# Binding a Bacteroidota thiopurine S-methyltransferase

The target is thiopurine S-methyltransferase from Bacteroidota.

Target sequence: MSTTQNSSSTPKFENELDASFWNQRWISGQTGWDIGYASPPLVKFMEGYPNKDAAILSPGCGNAYEAAHFADNGFSNITLVDISEEAVSRLREKFKHTPQIKIHCEDFFKHQGKYDLILEQTFFCAQVLQRREEYVQKMASLLNKTGKLAGVLFGVSFGESGPPFGGDEKEYRELFSAEFHIDKLEPCYNSIAPRAGSELFFVFTKKQNL

Starting minibinder sequence: MAEKRRLTPEEKARLEALIEEYIRLFDEWKAAPDDEEVERRIAEVNRKILELMRIGSDVGPFYERWGLIEWFGALPR

Co-folded model of the target and the binder:
Amino acid sequence: MSTTQNSSSTPKFENELDASFWNQRWISGQTGWDIGYASPPLVKFMEGYPNKDAAILSPGCGNAYEAAHFADNGFSNITLVDISEEAVSRLREKFKHTPQIKIHCEDFFKHQGKYDLILEQTFFCAQVLQRREEYVQKMASLLNKTGKLAGVLFGVSFGESGPPFGGDEKEYRELFSAEFHIDKLEPCYNSIAPRAGSELFFVFTKKQNL
Amino acid sequence: MAEKRRLTPEEKARLEALIEEYIRLFDEWKAAPDDEEVERRIAEVNRKILELMRIGSDVGPFYERWGLIEWFGALPR
């Protein structure tokens, strides 16, 4: 505990992956590398998604190239959530003339809403390992009946050093089965080339009996 | 499959060389992201890096460098 400014012995603060942490990464330019276009696995998945009026959530969305692409392709109800005020400020300017995109600056775990689809990329791996069960419970709570969580996960175990925090197929099946049917969890065939071989593509459907 | 082992000095040298090649290819890929040959080469190199990362118990310094590129798209300065 660092409660004194003049103490001869000052306890260390534990680093937290909170708004300040993520906002500093945005300010310093240490934000997921910007490639200028939407992620091919998510774009390909959405090409097959039939309901253009579906309520879609994209948490931890960064520069939101996917949301821009989906809005341009007729998806009419997109919500973005990010804890970083710097990221949200950029998104509000980017989408100031795109009313189908709604933007919230808040902690994802405090967000409230009901969605038909939640799109995941690089958000799960940003959460400390201790919050993984909470992530799964929160995702289920944000989904309508029969709603889906889909996207990509790192299929590489990074250990305890992070972020990013990774995992493998067995860990993910065990973790997500508490709240989801595992419809698909397989090697991602269309990752961007620098990530080839490191990602798993997934589609999970919310369980009805809980 | 479950247990990792220490990499040999030759395997560590190979992993280092692969990461250096990945860094060069990443810069090339950023400059020409639709170049099919650059895409093929960086994907191949990344898969080889992953193979070594899966078996090595002592890959921490390489893992940190590679993970930063995968996560942030650049090495920190």

Every structure and binding effect described here is computed, and none is measured.

## Around target Pro194

Problem 1. Is predicted binding gained or reduced by editing the binder's Tyr22 to Phe?

Solution. Reduced, so the starting design remains the incumbent, the best so far and the basis of the next step. Tyr22, on the first helix, rests against target Pro194 and hydrogen bonds to its backbone. Phe keeps the ring contact but has no hydroxyl to make the bond. The binder's Asn46 also loses its bond to Pro194, which suggests that the hydroxyl supports a small polar network.

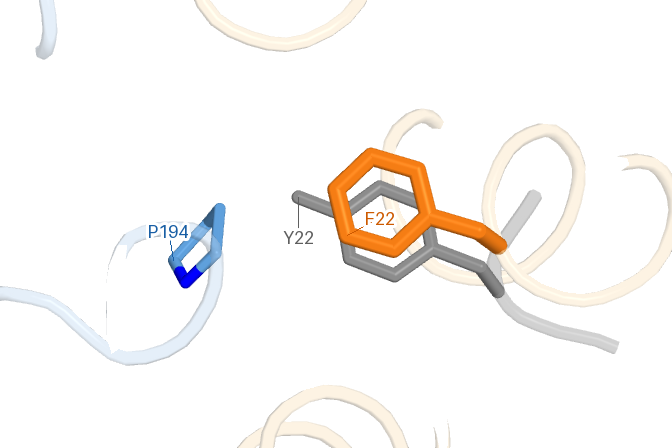
Tyr22 to Phe beside target Pro194, with the old side chain gray, the new one orange and the target's residues blue. Only one of the repeated predictions is pictured each time, with dashes for its possible hydrogen bonds; a bond that most other predictions lack is treated as absent in the text.

Problem 2. What happens to modelled affinity when Ile42 to Lys and Ala43 to Ile enter the binder together?

Solution. It falls sharply, and the incumbent stays. On the second helix, Ile42 lies against target Ala193 and Pro194, while Ala43 grazes target Ala193 and Ala196. The variant cannot be placed reliably on the target. A charge on a nonpolar patch could be responsible, as could crowding at position 43, and this step does not separate them.

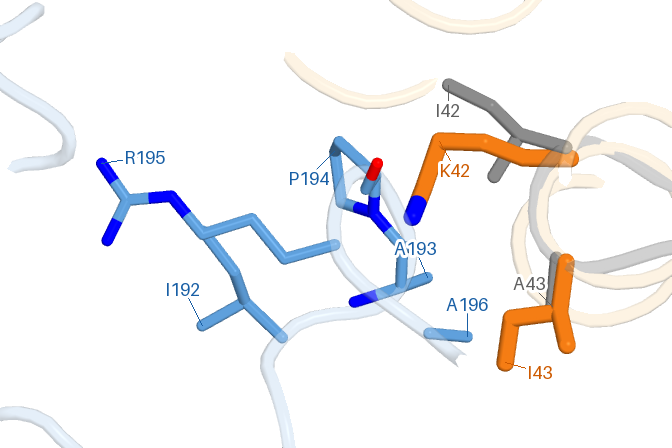
Ile42 to Lys and Ala43 to Ile, laid onto the earlier design's pose beside target Ile192 through Ala196.

Problem 3. Is the Tyr22 to Leu variant likely to gain or lose affinity?

Solution. It is predicted to lose a great deal and is set aside. Leu has neither the hydroxyl nor the ring with which Tyr22 meets target Pro194, and no trustworthy bound arrangement emerges. Since Phe costs less, the ring probably offers a reach or flat surface that hydrophobicity alone cannot replace.

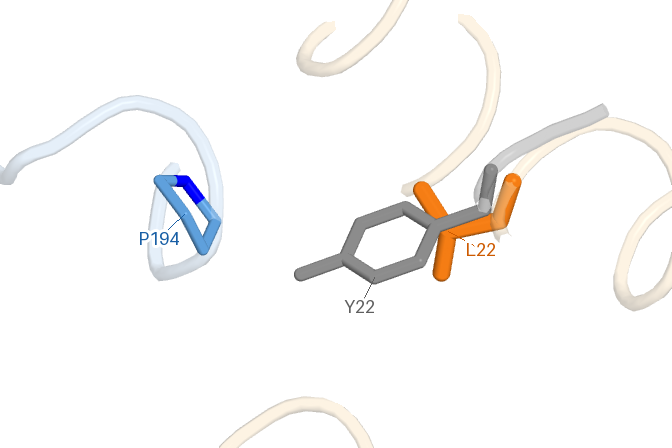
Tyr22 to Leu beside target Pro194.

## Target Ala196, Phe158 and their neighbours

Problem 4. Where do the predictions sort Arg47 to Ser: stronger binder, weaker binder or no change?

Solution. Weaker binder, so Arg47 stays. This second-helix residue only brushes target Ala196, and Ser makes no lasting contact. Elsewhere, the binder's Tyr63 picks up target Val156 while Leu50 loses target Ser198. The long arginine may help seat this part of the helix, but such small contact changes do not clearly explain the result.

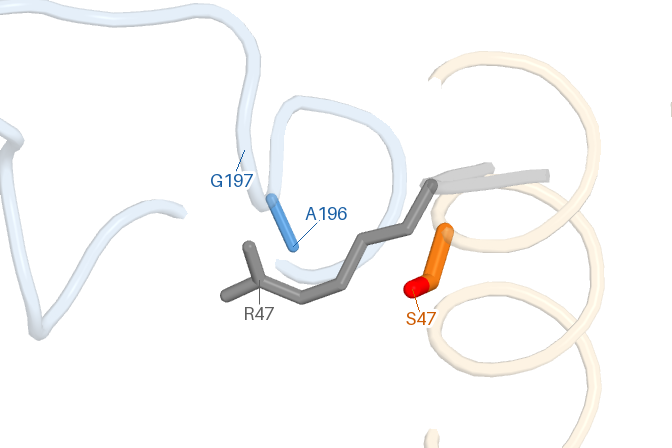
Arg47 to Ser near target Ala196 and Gly197.

Problem 5. Do Leu50 to Lys and Phe72 to Tyr render the binder less effective in the predictions?

Solution. Yes, far less effective, and neither is kept. Leu50, on the second helix, sits against target Val156, Gly197 and Ser198. Phe72, on the third, leans on target Arg25. The variant's placement is too uncertain to read contacts from. Burying a lysine beside Val156 is a plausible penalty, though the added hydroxyl at position 72 may also matter.

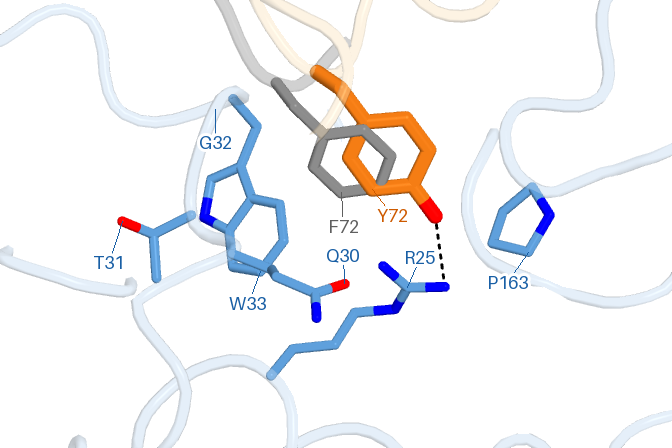
Phe72 to Tyr near target Arg25, Trp33 and Pro163.

Problem 6. Might a variant with Phe26 to Val and Trp66 to Ser be expected to bind more poorly?

Solution. Yes, poorer binding is expected, and the incumbent stands. Val26, on the first helix, still touches target Pro194, but Ser66, on the third, gives up the tryptophan's contacts with target Val156 and Phe158. The binder shifts: Trp29 leaves target Ile35 and Ile192, and Ile42 leaves Pro194. New contacts, including a salt bridge from Glu70 to target Arg25, apparently cannot repay the lost nonpolar packing.

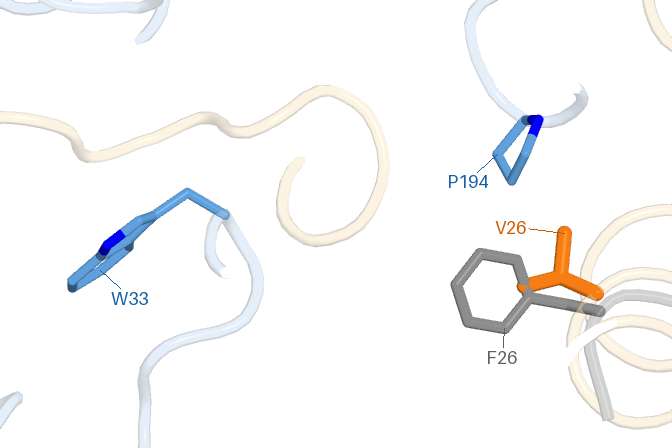
Phe26 to Val near target Trp33 and Pro194.

Problem 7. Is computed binding gained or reduced with Ser57 to Asp and Tyr63 to Leu?

Solution. Gained, and this variant becomes the incumbent. Position 57, in a binder loop, has no settled contact with the target before or after. On the third helix, Leu63 meets target Ser157 and Phe158 as Tyr did. The binder's Asn46 gains a hydrogen bond to target Ser198, while Leu50 loses touch with that serine and Trp29 with target Ile35. Leu may fit this surface more easily, or Asp may steady the loop, but neither edit can be credited alone.

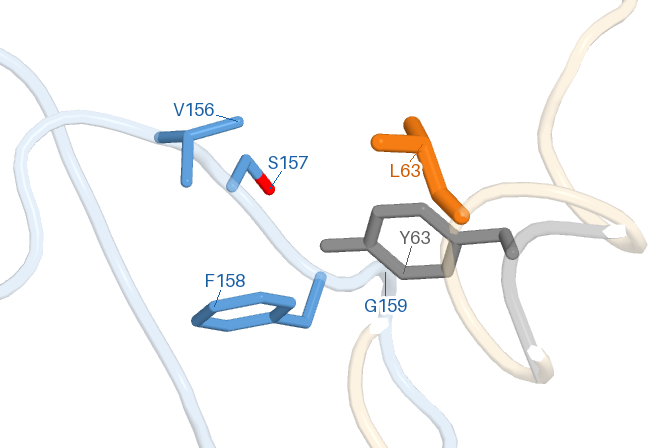
Tyr63 to Leu beside target Val156 through Gly159.

Problem 8. What happens to predicted affinity when Leu50 to Met is introduced?

Solution. It rises, and Met50 joins Asp57 and Leu63 in the incumbent. Met keeps the contacts with target Val156 and Gly197 and also reaches Ser198. The binder's Asn46 settles against target Pro194 and Arg195 but loses its bond to Ser198. Trp66 trades target Val156 for Phe154, and Trp29 leaves target Ile192. A longer, flexible, uncharged side chain probably fills the space between these target loops better.

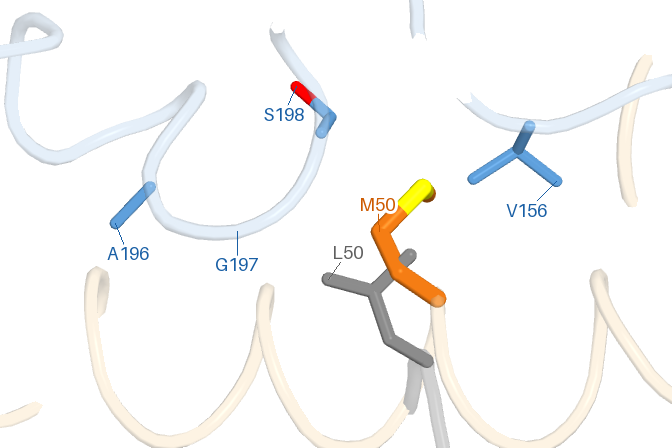
Leu50 to Met among target Val156, Ala196, Gly197 and Ser198.

## The target's Ala193 loop and the pocket around binder Trp71

Problem 9. Is a variant with Asn46 to Gln and Arg47 to Leu likely to gain or lose affinity?

Solution. A large loss is predicted, so both edits are dropped. Asn46 hydrogen bonds to the backbone of target Pro194 and Ala196, whereas Gln merely touches Ala196. Leu47 only skims the alanine that Arg47 rests on, and Met50 loses target Val156. Hydrogen bonds need precise geometry, so glutamine's extra methylene may misplace the amide. Removing Arg47 could contribute too, as step 4 suggests.

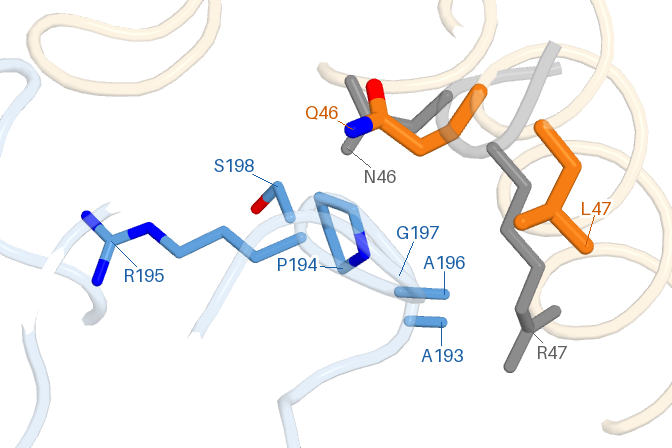
Asn46 to Gln and Arg47 to Leu along target Ala193 through Ser198.

Problem 10. Which bin suits Ile42 to Trp with Met53 to Ile: stronger binder, weaker binder or no change?

Solution. A much weaker binder is predicted, and the incumbent stays. Trp42 still meets target Ala193 and Pro194, but the binder moves. Phe26 and Trp29 leave Pro194 for target Trp33, and Glu39 leaves Ala193. Position 53, on the second helix, goes from grazing target Val156 through Phe158 to grazing only Val156. The bulky indole may lever the binder out of place, though its effect is not isolated.

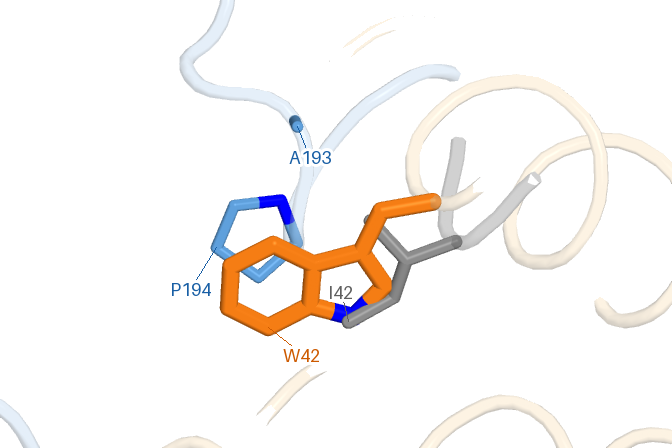
Ile42 to Trp beside target Ala193 and Pro194.

Problem 11. Do Glu39 to Ala and Trp71 to Leu make the binder less effective?

Solution. No, it is predicted to be about equally effective, which leaves the incumbent in place. Trp71, on the third helix, fills a pocket lined by target Trp22, Trp33, Thr122, Cys125, Ala126, Phe154 and Pro164, and its backbone hydrogen bonds to that of target Gly32 and Trp33. Leu lacks those bonds and touches only target Trp22, Pro163 and Pro164. On the second helix, Ala39 scarcely reaches target Ala193, where Glu39 rests.

Phe72 gains contact with target Trp22, and Glu70 exchanges packing for a backbone hydrogen bond to target Arg195. These changes or Ala39 may compensate, but the contacts do not explain why so much lost packing costs so little.

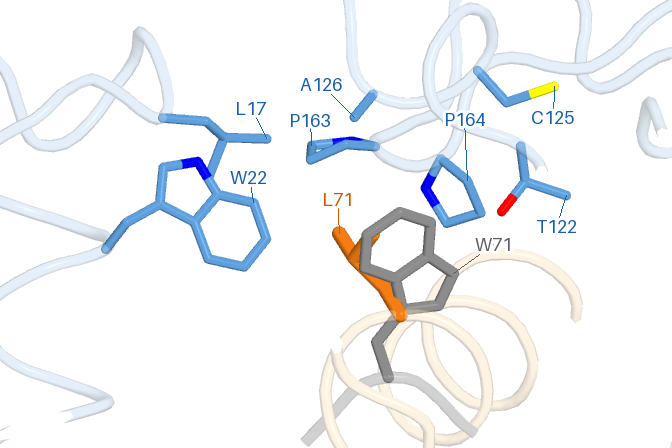
Trp71 to Leu among target Trp22, Cys125, Ala126, Pro163 and Pro164.

Problem 12. Might Lys4 to Gln with Trp71 to Tyr be expected to bind more poorly?

Solution. Yes, far poorer binding is expected, and neither edit is kept. Lys4, in the binder's opening loop, lies against target Ser157 and hydrogen bonds to its backbone, while Gln hardly reaches it. Tyr71 retains only target Trp33 and Thr122, loses the backbone bonds, and sits in a shifted complex. Given the result with Leu, smaller size alone seems an unlikely cause. The hydroxyl may suit the pocket badly, or the Lys4 bond may matter.

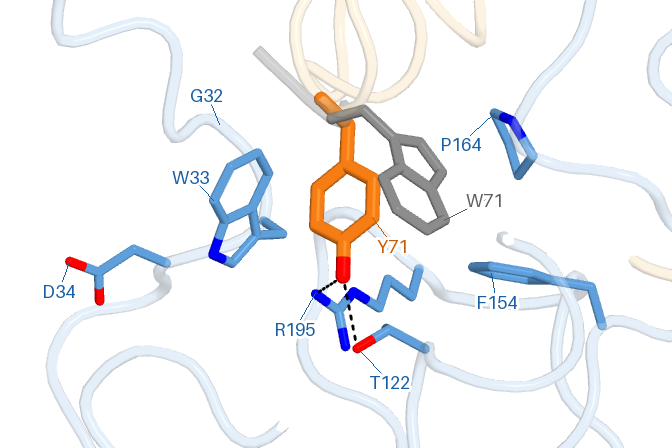
Trp71 to Tyr among target Gly32, Trp33, Thr122, Phe154 and Pro164.

Problem 13. Is modelled binding gained or reduced with Ile42 to Tyr?

Solution. Greatly reduced, so Ile42 stays. Tyr touches the same target residues, Ala193 and Pro194, but other contacts loosen: Asn46 leaves target Arg195, Trp71 loses its backbone bond to target Gly32, and Phe72 leaves target Phe21. This lone edit suggests that position 42 needs a compact nonpolar side chain, which also fits the Lys and Trp variants.

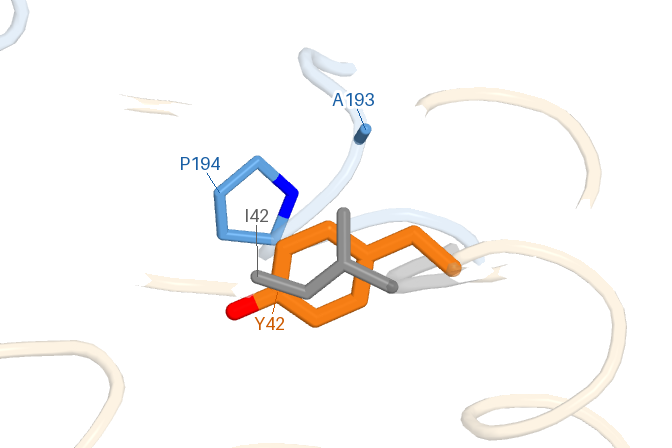
Ile42 to Tyr beside target Ala193 and Pro194.

## Polar contacts and the rings beside them

Problem 14. What happens to computed affinity when Lys4 to Ser and Tyr22 to Met are introduced?

Solution. It falls steeply, and the incumbent stands. Neither new residue keeps a stable hold on the target, so position 4 loses its packing and hydrogen bond at target Ser157, and position 22 loses the same at target Pro194. The binder shifts, and Trp71 loses its backbone bond to target Trp33. Steps 1 and 3 make the missing tyrosine a likely cause, while the share due to Lys4 is unknown.

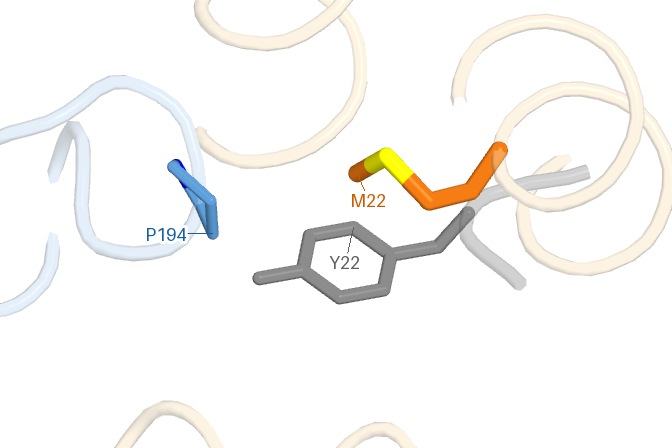
Tyr22 to Met beside target Pro194.

Problem 15. Is a variant with Arg47 to Trp and Trp71 to Val likely to gain or lose affinity?

Solution. It is predicted to lose affinity and is not carried forward. Trp47 keeps target Ala196 and adds Gly197. Val71 gives up the tryptophan's pocket contacts and touches only target Pro163, while the binder moves and Phe72 leaves target Phe21. Val may be too short to reach where Leu can, although replacing Arg47 could also account for the loss.

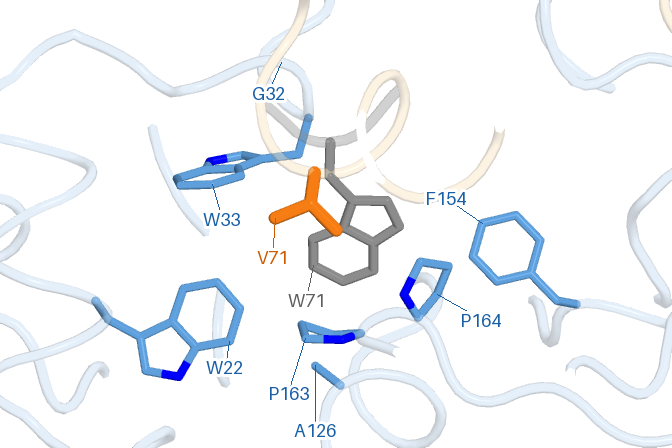
Trp71 to Val near target Trp22, Trp33, Phe154, Pro163 and Pro164.

Problem 16. Does Glu70 to Arg sort as a stronger binder, a weaker binder or no change?

Solution. A weaker binder is predicted, so Glu70 stays. This third-helix residue lies along target Arg195 and forms a salt bridge with it. Arg70 finds no consistent partner, and Trp71 loses target Phe154. The likely reason is that an attraction between opposite charges becomes a repulsion between like ones.

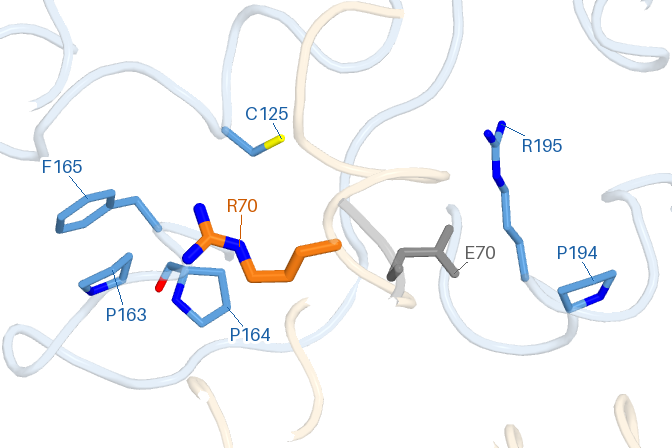
Glu70 to Arg near target Pro164, Pro194 and Arg195.

Problem 17. Do Phe26 to Ile and Arg54 to Val render the binder less effective?

Solution. Yes, it is modelled as much less effective, and both edits are dropped. Ile26 still touches target Pro194. Arg54, on the second helix, lies against target Val156 and hydrogen bonds to the backbone of target Gly197, and the short, nonpolar Val does neither. The binder shifts, and Asn46 loses its packing against target Pro194 and Arg195. The lost arginine, the lost ring or both may be responsible.

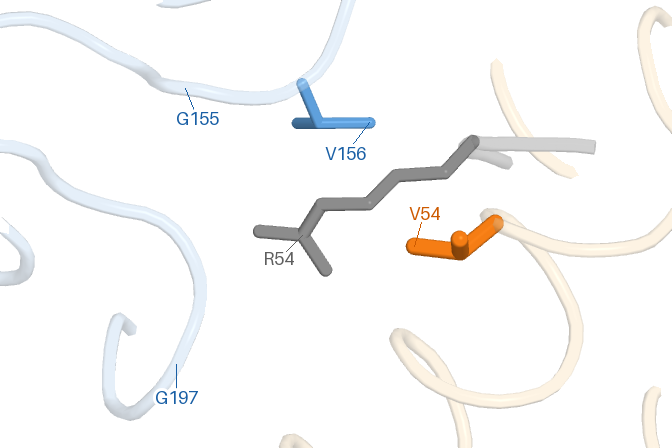
Arg54 to Val near target Gly155, Val156 and Gly197.

Problem 18. Might Tyr22 to Lys with Arg54 to His be expected to bind more poorly?

Solution. Yes, much poorer binding is expected, and the incumbent stays. Lys22 keeps a hydrogen bond to the backbone of target Pro194 but not the ring's packing. His54 loses target Val156 and Gly197, and Asn46 again loses its packing against target Pro194 and Arg195. A hydrogen bond alone may be insufficient at position 22, though the second edit prevents a firm conclusion.

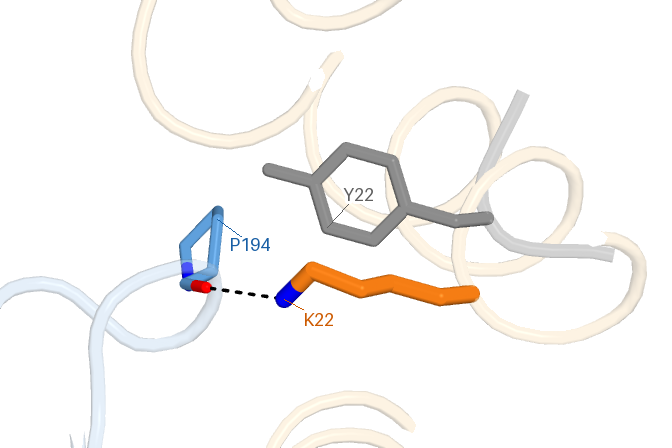
Tyr22 to Lys beside target Pro194.

## The whole interface

The best design carries Leu50 to Met, Ser57 to Asp and Tyr63 to Leu. It is predicted to bind far better than the starting design, and its interface is modelled with confidence.

Final sequence: MAEKRRLTPEEKARLEALIEEYIRLFDEWKAAPDDEEVERRIAEVNRKIMELMRIGDDVGPFLERWGLIEWFGALPR

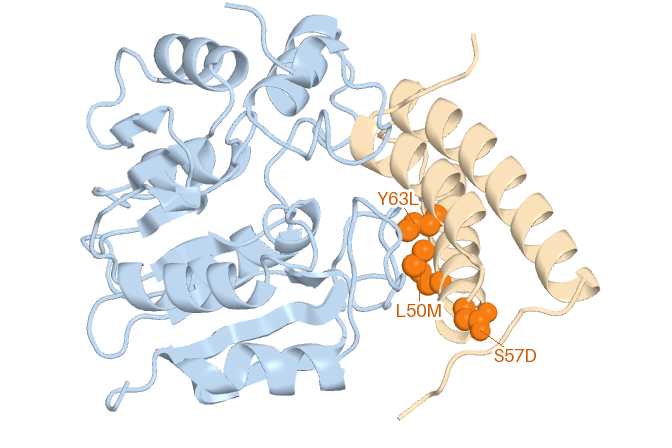
The final complex, with the target pale blue, the binder pale orange and the side chains that differ from the start as orange spheres.

The predictions favor a binder that grips the target loop from Ala193 to Ser198 with both close packing and hydrogen bonds to its backbone. Single edits support Tyr at binder position 22 for its ring and hydroxyl, compact Ile at 42, Arg over Ser at 47, flexible Met at 50, and Glu at 70 opposite target Arg195.

Paired edits give less certain support to Lys4, Asn46 and Arg54 as partners for the target backbone, to aromatic Phe26 and Trp66, and to Leu63 beside target Phe158 together with Asp57. Position 71 appears to suit a sizeable hydrophobic side chain: Trp fills the pocket most fully, though Leu does about as well alongside Ala39.

The predictions disfavor large rings at position 42, a positive charge at 70 and every tested replacement of Tyr22. More tentatively, they argue against Lys on the nonpolar contacts at 42 and 50, and against Tyr or Val at 71.